Interviewer: How does a nanobody grip a patch that mixes greasy proline, leucine and valine with glutamines and exposed backbone that need hydrogen bonds? That is the problem on this ABM domain-containing protein.

Target: MNALFATTPEPPYYAAIFTSQRHAGDQGYAAMADRMAELASQQPGYLGAESTRDAQGFGITVSYWVSEAAIHHWKQHAEHQIAQATGHTTWYEHFEVRIAKVERAYRKPA

Starting nanobody: QVQLQESGGGVVGPGGSLRLACAFSGRTSGILFMAWFRQTPGEERDFVAAIRLDNGYTSYGDFVEGRFTITRDNAKNTVNLQMNFLKPEDTADYYCAALVRPSPSKLEMYWGQGTQVTVSS

Predicted starting complex, target first:
Amino acid sequence: MNALFATTPEPPYYAAIFTSQRHAGDQGYAAMADRMAELASQQPGYLGAESTRDAQGFGITVSYWVSEAAIHHWKQHAEHQIAQATGHTTWYEHFEVRIAKVERAYRKPA
Amino acid sequence: QVQLQESGGGVVGPGGSLRLACAFSGRTSGILFMAWFRQTPGEERDFVAAIRLDNGYTSYGDFVEGRFTITRDNAKNTVNLQMNFLKPEDTADYYCAALVRPSPSKLEMYWGQGTQVTVSS
């Protein structure tokens, strides 16, 4: 498995789906995104994440968690960290968050 | 190849306390976090608490409301759940779980057999 794909256990588990449209320019985004990814990976309940963003700034990040409670704890922590570091909202024109339960999963056979 | 054994369940009155223990053995070097879940018949497992073994960070389900504390004892290869101020709605089977990464391409969840906690009025 290459670094692009999360390795998740057998379902059930939960997904937090963050879809966003960036403003042009970096404005510190890349560094903060790396820090947030590292902090997420240190949380109990974190199972992995997958992320991509196109050249026009439309991106999707999916993070995987053992429970909704783990997502709620992480969301509060992440919002606090971003607010303290940046005054937030300078990076996104728009974003949406969806919480889903993963009940079944499969992968391409080797 | 991680084996988990819960202990410490039992019957207590409302407001009482219990301390659950989960002993883990086998190939434990790959364990990322240990967790407790609970389940009542006919319902899905409910997340109680988790602790990362490398940094000691903890997470709790919302219903815990500060009443439970998860801790690790590295010398004994155990994780404990101190449960205080127990309520009848805490009655359930409590399961220990381990999230294990035995290689970069694998992530597996192992479960114990459970220990019953009953809070009787």
């Amino acid at each position: 498995m290459n670094a692009l794909f999360a390795t998740t256990p057998e379902p059930p588990y939960y997904a937090a789906i963050f879809t966003s449209q960036r403003h042009a320019g970096d404005q510190g985004y890349a560094a903060m995104a790396d820090r947030m990814a590292e902090l997420a990976s240190q949380q109990p309940g974190y199972l992995g994440a997958e992320s991509t963003r196109d050249a026009q700034g439309f991106g999707i990040t999916v993070s995987y968690w053992v429970s909704e409670a783990a997502i709620h704890h992480w969301k509060q922590h992440a919002e606090h960290q971003i607010a303290q570091a940046t005054g937030h909202t300078t990076w996104y024109e728009h974003f949406e968050v969806r919480i889903a339960k993963v009940e079944r999963a499969y992968r391409k056979p080797a | 190849q991680v084996q988990l054994q819960e202990s410490g369940g039992g019957v207590v009155g409302p407001g009482g306390s219990l301390r659950l223990a989960c002993a883990f053995s086998g190939r434990t070097s790959g364990i990322l976090f240990m967790a407790w879940f609970r389940q009542t018949p006919g319902e899905e497992r409910d997340f109680v608490a988790a602790i990362r073994l490398d940094n000691g960070y903890t997470s709790y389900g919302d219903f815990v409301e500060g009443r439970f504390t998860i801790t690790r004892d590295n010398a004994k290869n155990t994780v404990n759940l101190q449960m205080n101020f127990l309520k009848p709605e805490d009655t359930a089977d409590y399961y220990c779980a381990a999230l294990v990464r035995p290689s970069p391409s694998k992530l597996e969840m192992y479960w114990g057999q459970g220990t019953q906690v009953t809070v009787s009025s």

Designer: Structures and binding effects here are computed, not measured. Numbering runs sequentially along each chain, without an antibody scheme. Initially, the binder's CDR2 loop surrounds target Pro44, its Phe33, Phe37 and Phe47 meet target Val66, and its CDR3 covers target Leu47.

Interviewer: What comes of changing the binder with A50W and L107F?

Designer: The pair is predicted to destabilize the complex relative to the start, our reference. Binder Ala50 grazes target Pro44, while Leu107 in CDR3 rests against target Thr7, Thr8, Pro9 and Leu47. The rings may crowd these spots, but this candidate has no reliable pose.

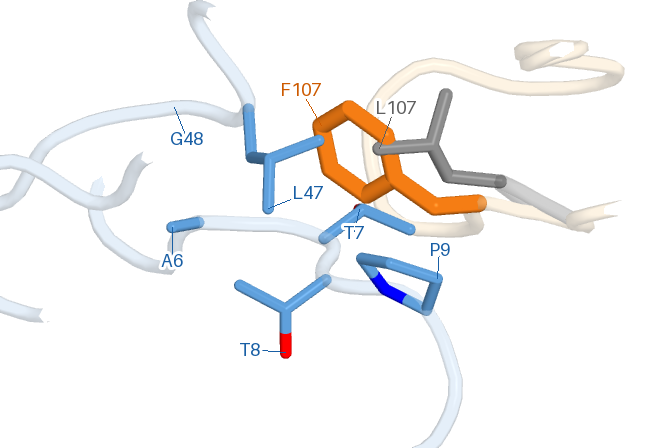
L107F overlaid on the reference pose, with the old side chain gray, the new orange, and target residues including Pro9 and Leu47 blue. Dashes in these pictures mark polar contacts in a single prediction; the description keeps to bonds found in a majority of the models.

Interviewer: And F33S with Y57V?

Designer: These changes are predicted to destabilize it. Binder Phe33, in CDR1, covers target Pro44, Gly45, Leu47 and Val66, and binder Tyr57 lies against target Gln42 and Pro44. Smaller side chains probably surrender packing, though their placement is uncertain.

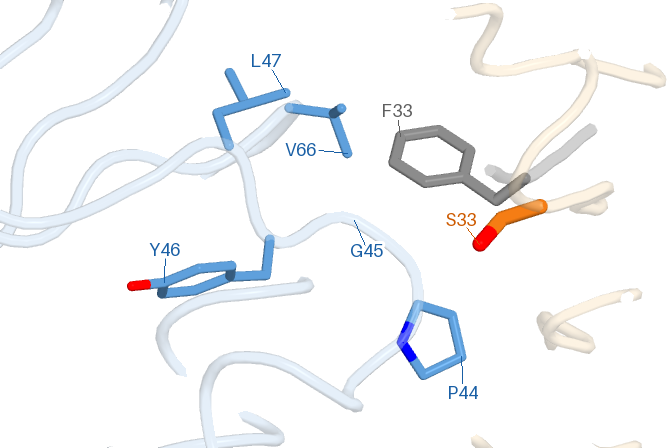
F33S beside target Pro44, Leu47 and Val66.

Interviewer: What about R52G and Y57E in CDR2?

Designer: Predicted stability is about unchanged, so the reference stays. Glycine loses binder Arg52's hydrogen bond to the target's Ser41 backbone and nearly all its packing. Binder Glu57 still meets target Pro44 and hydrogen-bonds to target Gln43, which may compensate.

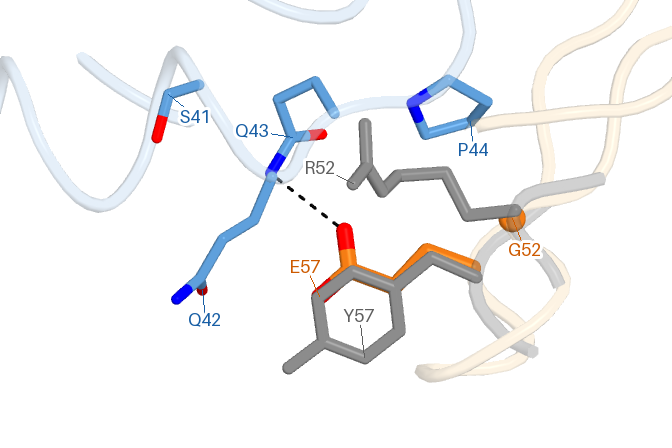
Y57E and R52G with target Ser41 through Pro44.

Interviewer: How do A50Y and S105F fare?

Designer: Destabilization is predicted. Binder Ala50 only skims the target, as does Ser105 in CDR3, near target Met1 and Thr7. The rings cannot be placed reliably, but light contact need not mean spare room.

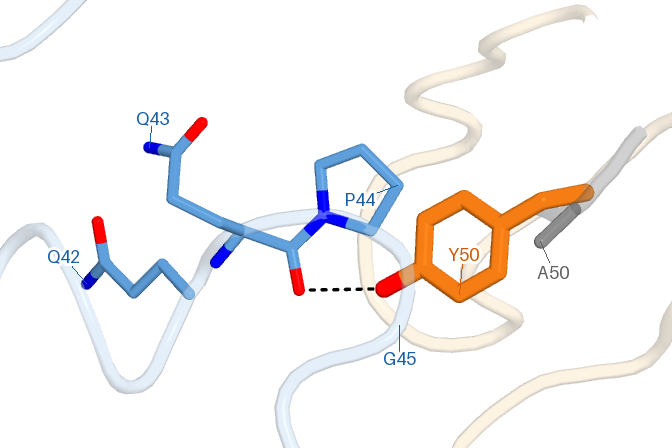
A50Y near target Gln42 through Gly45.

Interviewer: And A50V with P104L?

Designer: This candidate is also expected to destabilize the complex, and its geometry is unresolved. Valine adds branching beside target Pro44, while replacing binder Pro104, which brushes target Thr7, could loosen CDR3.

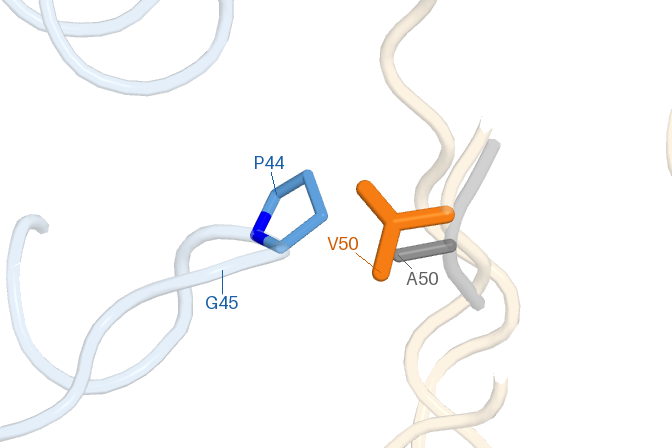
A50V beside target Pro44 and Gly45.

Interviewer: What do N55Y and T58V do?

Designer: They destabilize the modelled complex. Binder Asn55 hydrogen-bonds to the target's Gln42 backbone, whereas binder Thr58 hardly reaches target Pro44. Tyrosine may be too long to reproduce that bond, though no dependable pose shows this.

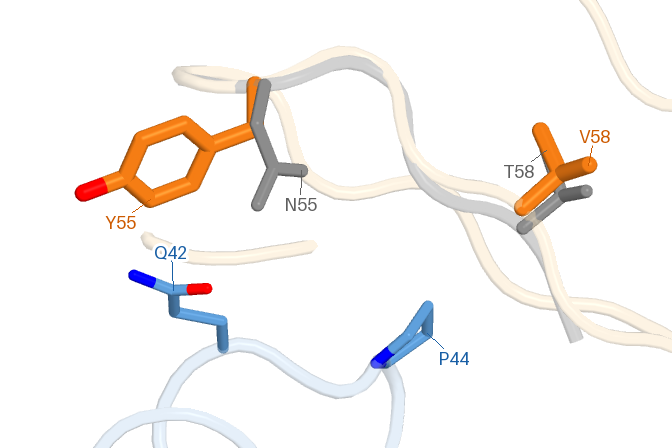
N55Y and T58V with target Gln42 and Pro44.

Interviewer: Suppose CDR3 takes S105T and L107F?

Designer: The prediction is a destabilized complex, with the new contacts unknown. Binder Ser105 is peripheral, so a poor fit of phenylalanine against target Pro9 and Leu47 is plausible, but neither candidate containing it isolates that change.

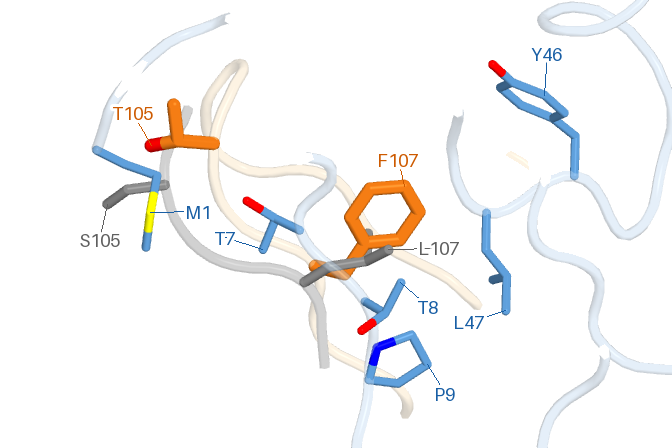
L107F and S105T near target Thr7, Pro9 and Leu47.

Interviewer: What about I51V with Y57T?

Designer: Together they are predicted to destabilize the complex. Binder Ile51 scarcely meets target Pro44, but binder Tyr57 offers it a ring, a good partner for proline. Threonine may not replace that surface, although the arrangement is unclear.

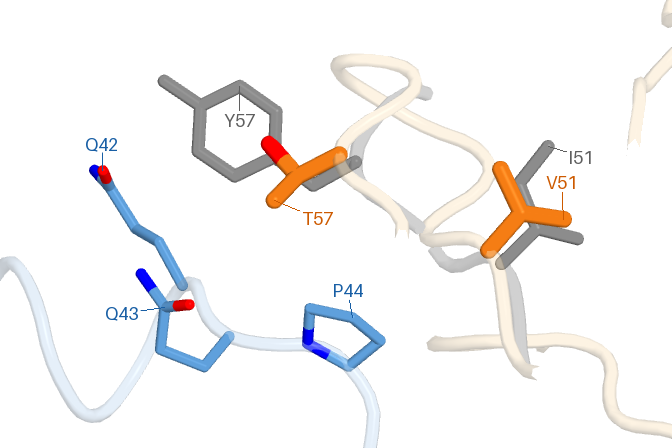
Y57T and I51V by target Gln42, Gln43 and Pro44.

Interviewer: And F33L with A50F?

Designer: The computed effect is destabilizing, and no trustworthy pose emerges. Both binder positions border target Pro44, but a ring at 50 apparently cannot stand in for Phe33, which also reaches target Leu47 and Val66.

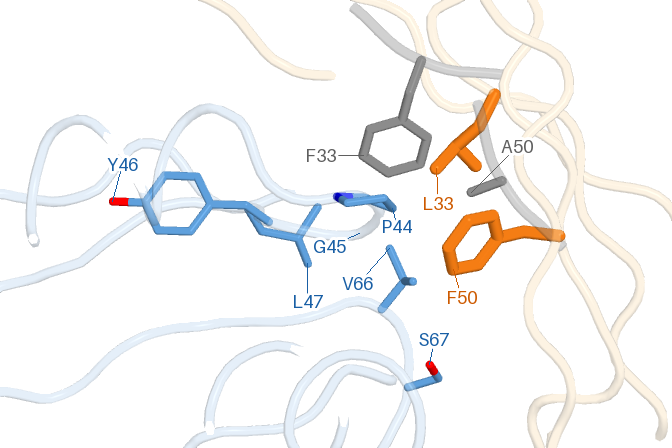
F33L and A50F with target Pro44, Leu47 and Val66.

Interviewer: How about T58P and L107I?

Designer: They are expected to destabilize the complex. Proline could distort the binder's backbone near target Pro44, and isoleucine's earlier branch could spoil leucine's fit against target Pro9 and Leu47. Without a credible structure, both remain guesses.

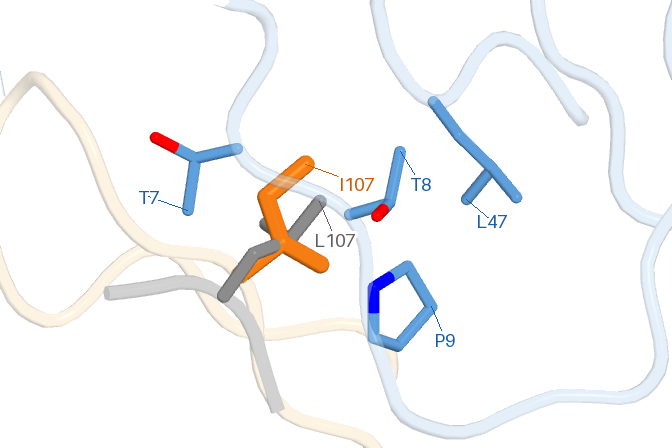
L107I overlaid on the reference pose near target Pro9 and Leu47.

Interviewer: What follows from A50T and R52F?

Designer: Predicted stability falls. Phenylalanine's side chain cannot donate binder Arg52's hydrogen bond to target Ser41, and threonine adds bulk near target Pro44. Where either settles is uncertain.

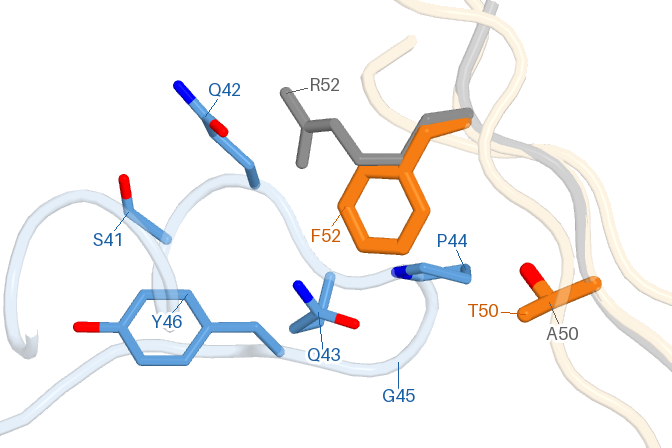
R52F and A50T overlaid on the reference pose along target Ser41 through Tyr46.

Interviewer: And N55S with S59Q?

Designer: That combination is predicted to destabilize the complex, leaving its contacts undetermined. Serine may fall short of binder Asn55's bond to target Gln42, while glutamine puts a longer polar group where binder Ser59 touches target Pro44.

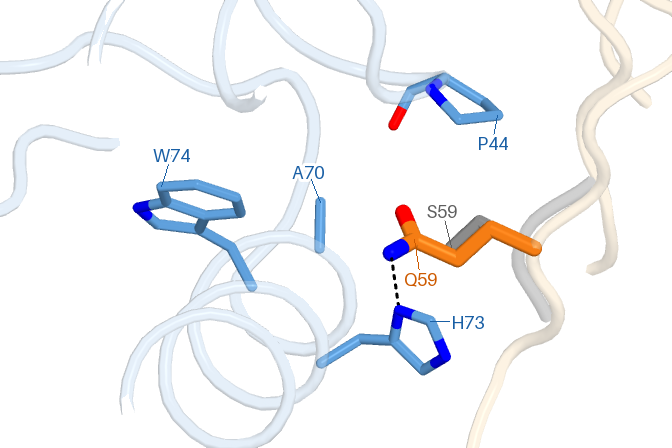
S59Q near target Pro44, Ala70 and His73.

Interviewer: What happens with R52K and S59M?

Designer: They are predicted to stabilize the complex, and this candidate becomes the reference. Binder Lys52 keeps packing against target Gln42 and Pro44, here without arginine's backbone bond. Binder Met59 reaches beyond target Pro44 to Ala69, Ala70 and His73 on a helix. That flexible, nonpolar bridge plausibly explains the gain, though the changes come together.

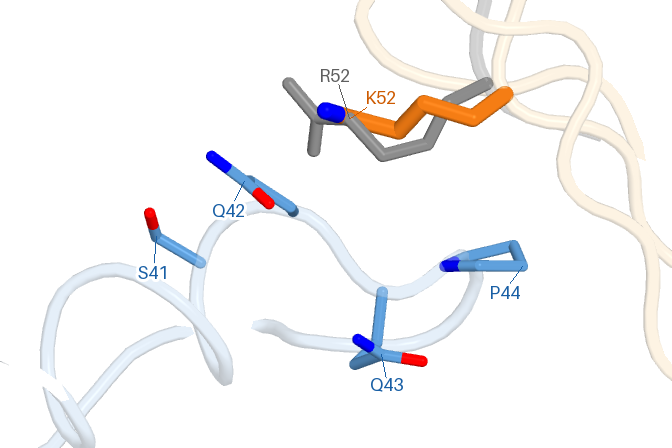
R52K beside target Ser41 through Pro44.

Interviewer: From there, what about I51Y and M59F?

Designer: Strong destabilization is predicted, with no convincing pose. A rigid ring may not follow binder Met59's path between target Pro44 and His73. Tyrosine at binder position 51, previously in marginal contact, might disturb CDR2 itself.

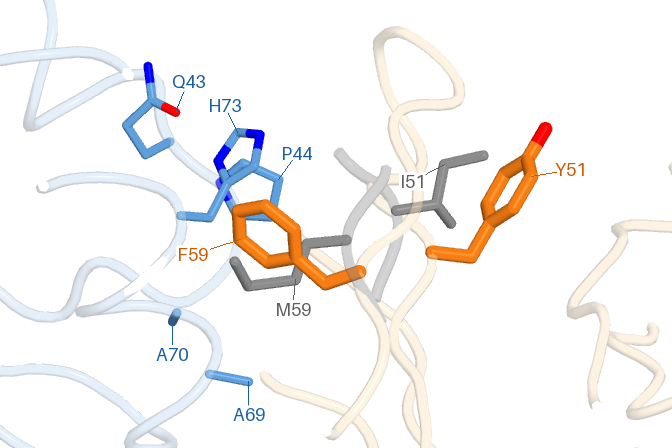
M59F and I51Y with target Pro44, Ala69, Ala70 and His73.

Interviewer: And T58S with L99A?

Designer: These stabilize the modelled complex and are carried forward. Binder Ser58 lightly touches target His73 as well as Pro44, and Ala99 gives up leucine's packing against target Pro9 and Leu47. Elsewhere, binder Met109 gains target Pro9 and binder Lys52 gains target Gln43, so trimming may let neighbours settle.

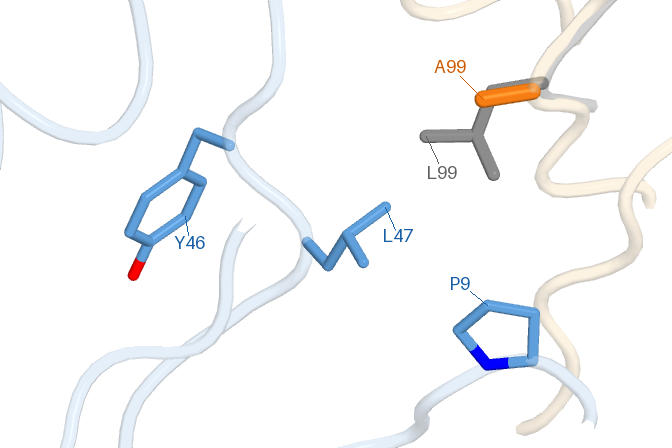
L99A near target Pro9, Tyr46 and Leu47.

Interviewer: What do M34V and P102L bring?

Designer: They are predicted to stabilize the complex, giving a new reference. Neither position, in CDR1 and CDR3 respectively, consistently touches the target before or after. Binder Lys52 loses target Gln43 and binder Leu107 loses target Thr7, so contacts do not explain the gain.

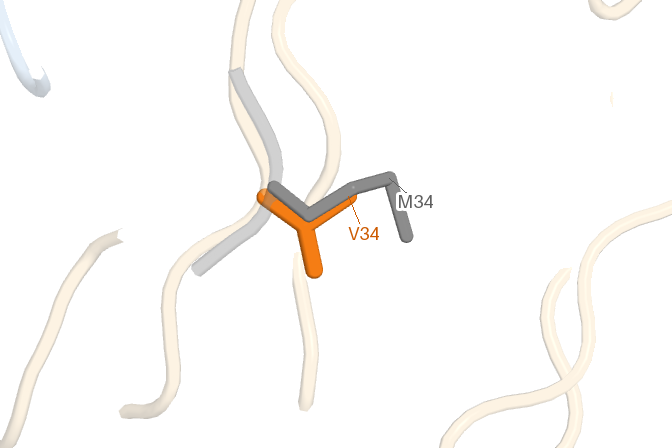
M34V, with no target residue close enough to draw.

Interviewer: How about F33Y with Y57F?

Designer: The pair is predicted to destabilize the complex greatly. Binder Tyr33 hydrogen-bonds to the target's Tyr46 backbone and meets Pro44, but leaves target Leu47 and Val66. Binder Phe57 trades target Gln42 for His73. The pose shifts, gaining contacts at target Pro12 and Gln42 but separating binder Phe47 from target Ala69. Binder Lys52 and Asn55 also lose the backbone bonds they make in the current reference. Satisfying the new hydroxyl may pull the interface out of register.

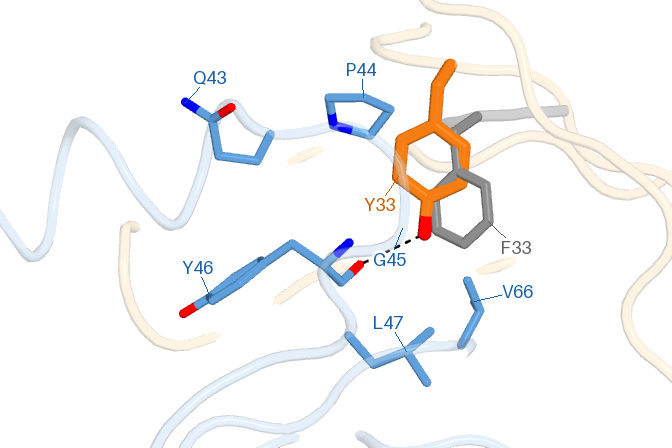
F33Y with target Pro44, Tyr46, Leu47 and Val66.

Interviewer: Which design is best overall?

Designer: The one carrying M34V, R52K, T58S, S59M, L99A and P102L. Its complex is predicted to be far more stable than the starting one, with a confidently modelled interface.

Final nanobody: QVQLQESGGGVVGPGGSLRLACAFSGRTSGILFVAWFRQTPGEERDFVAAIKLDNGYSMYGDFVEGRFTITRDNAKNTVNLQMNFLKPEDTADYYCAAAVRLSPSKLEMYWGQGTQVTVSS

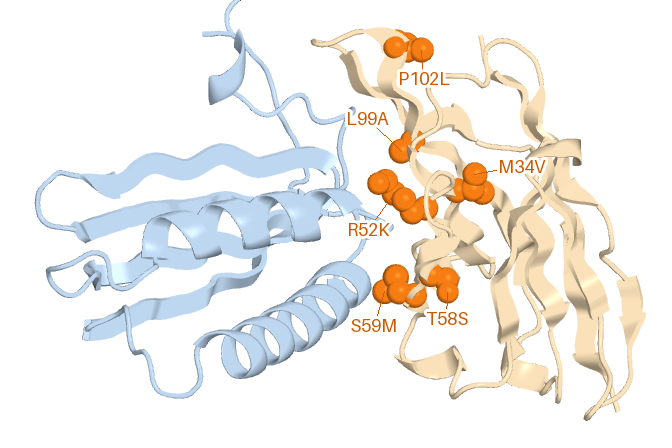
The final complex, with the target pale blue, the binder pale orange and changed side chains as orange spheres.

Interviewer: So what does this target want from a binder?

Designer: The predictions favor nonpolar packing edged by hydrogen bonds. Binder Phe33, Phe37 and Phe47 cover target Val66, while binder Leu107 and Met109 cover target Pro9. Binder Tyr57 and a flexible Met59 flank target Pro44, with methionine extending to the helix. Donors at binder 52 and 55 meet the target's Ser41 and Gln42 backbone, binder Arg101 bonds to target Thr7, and binder Glu44 forms a salt bridge with target Lys101.

They disfavor enlarging binder Ala50, replacing Phe33, Asn55 or Leu107, and putting a ring or amide at 59. Since every candidate pairs its changes, those single-position preferences remain inferences.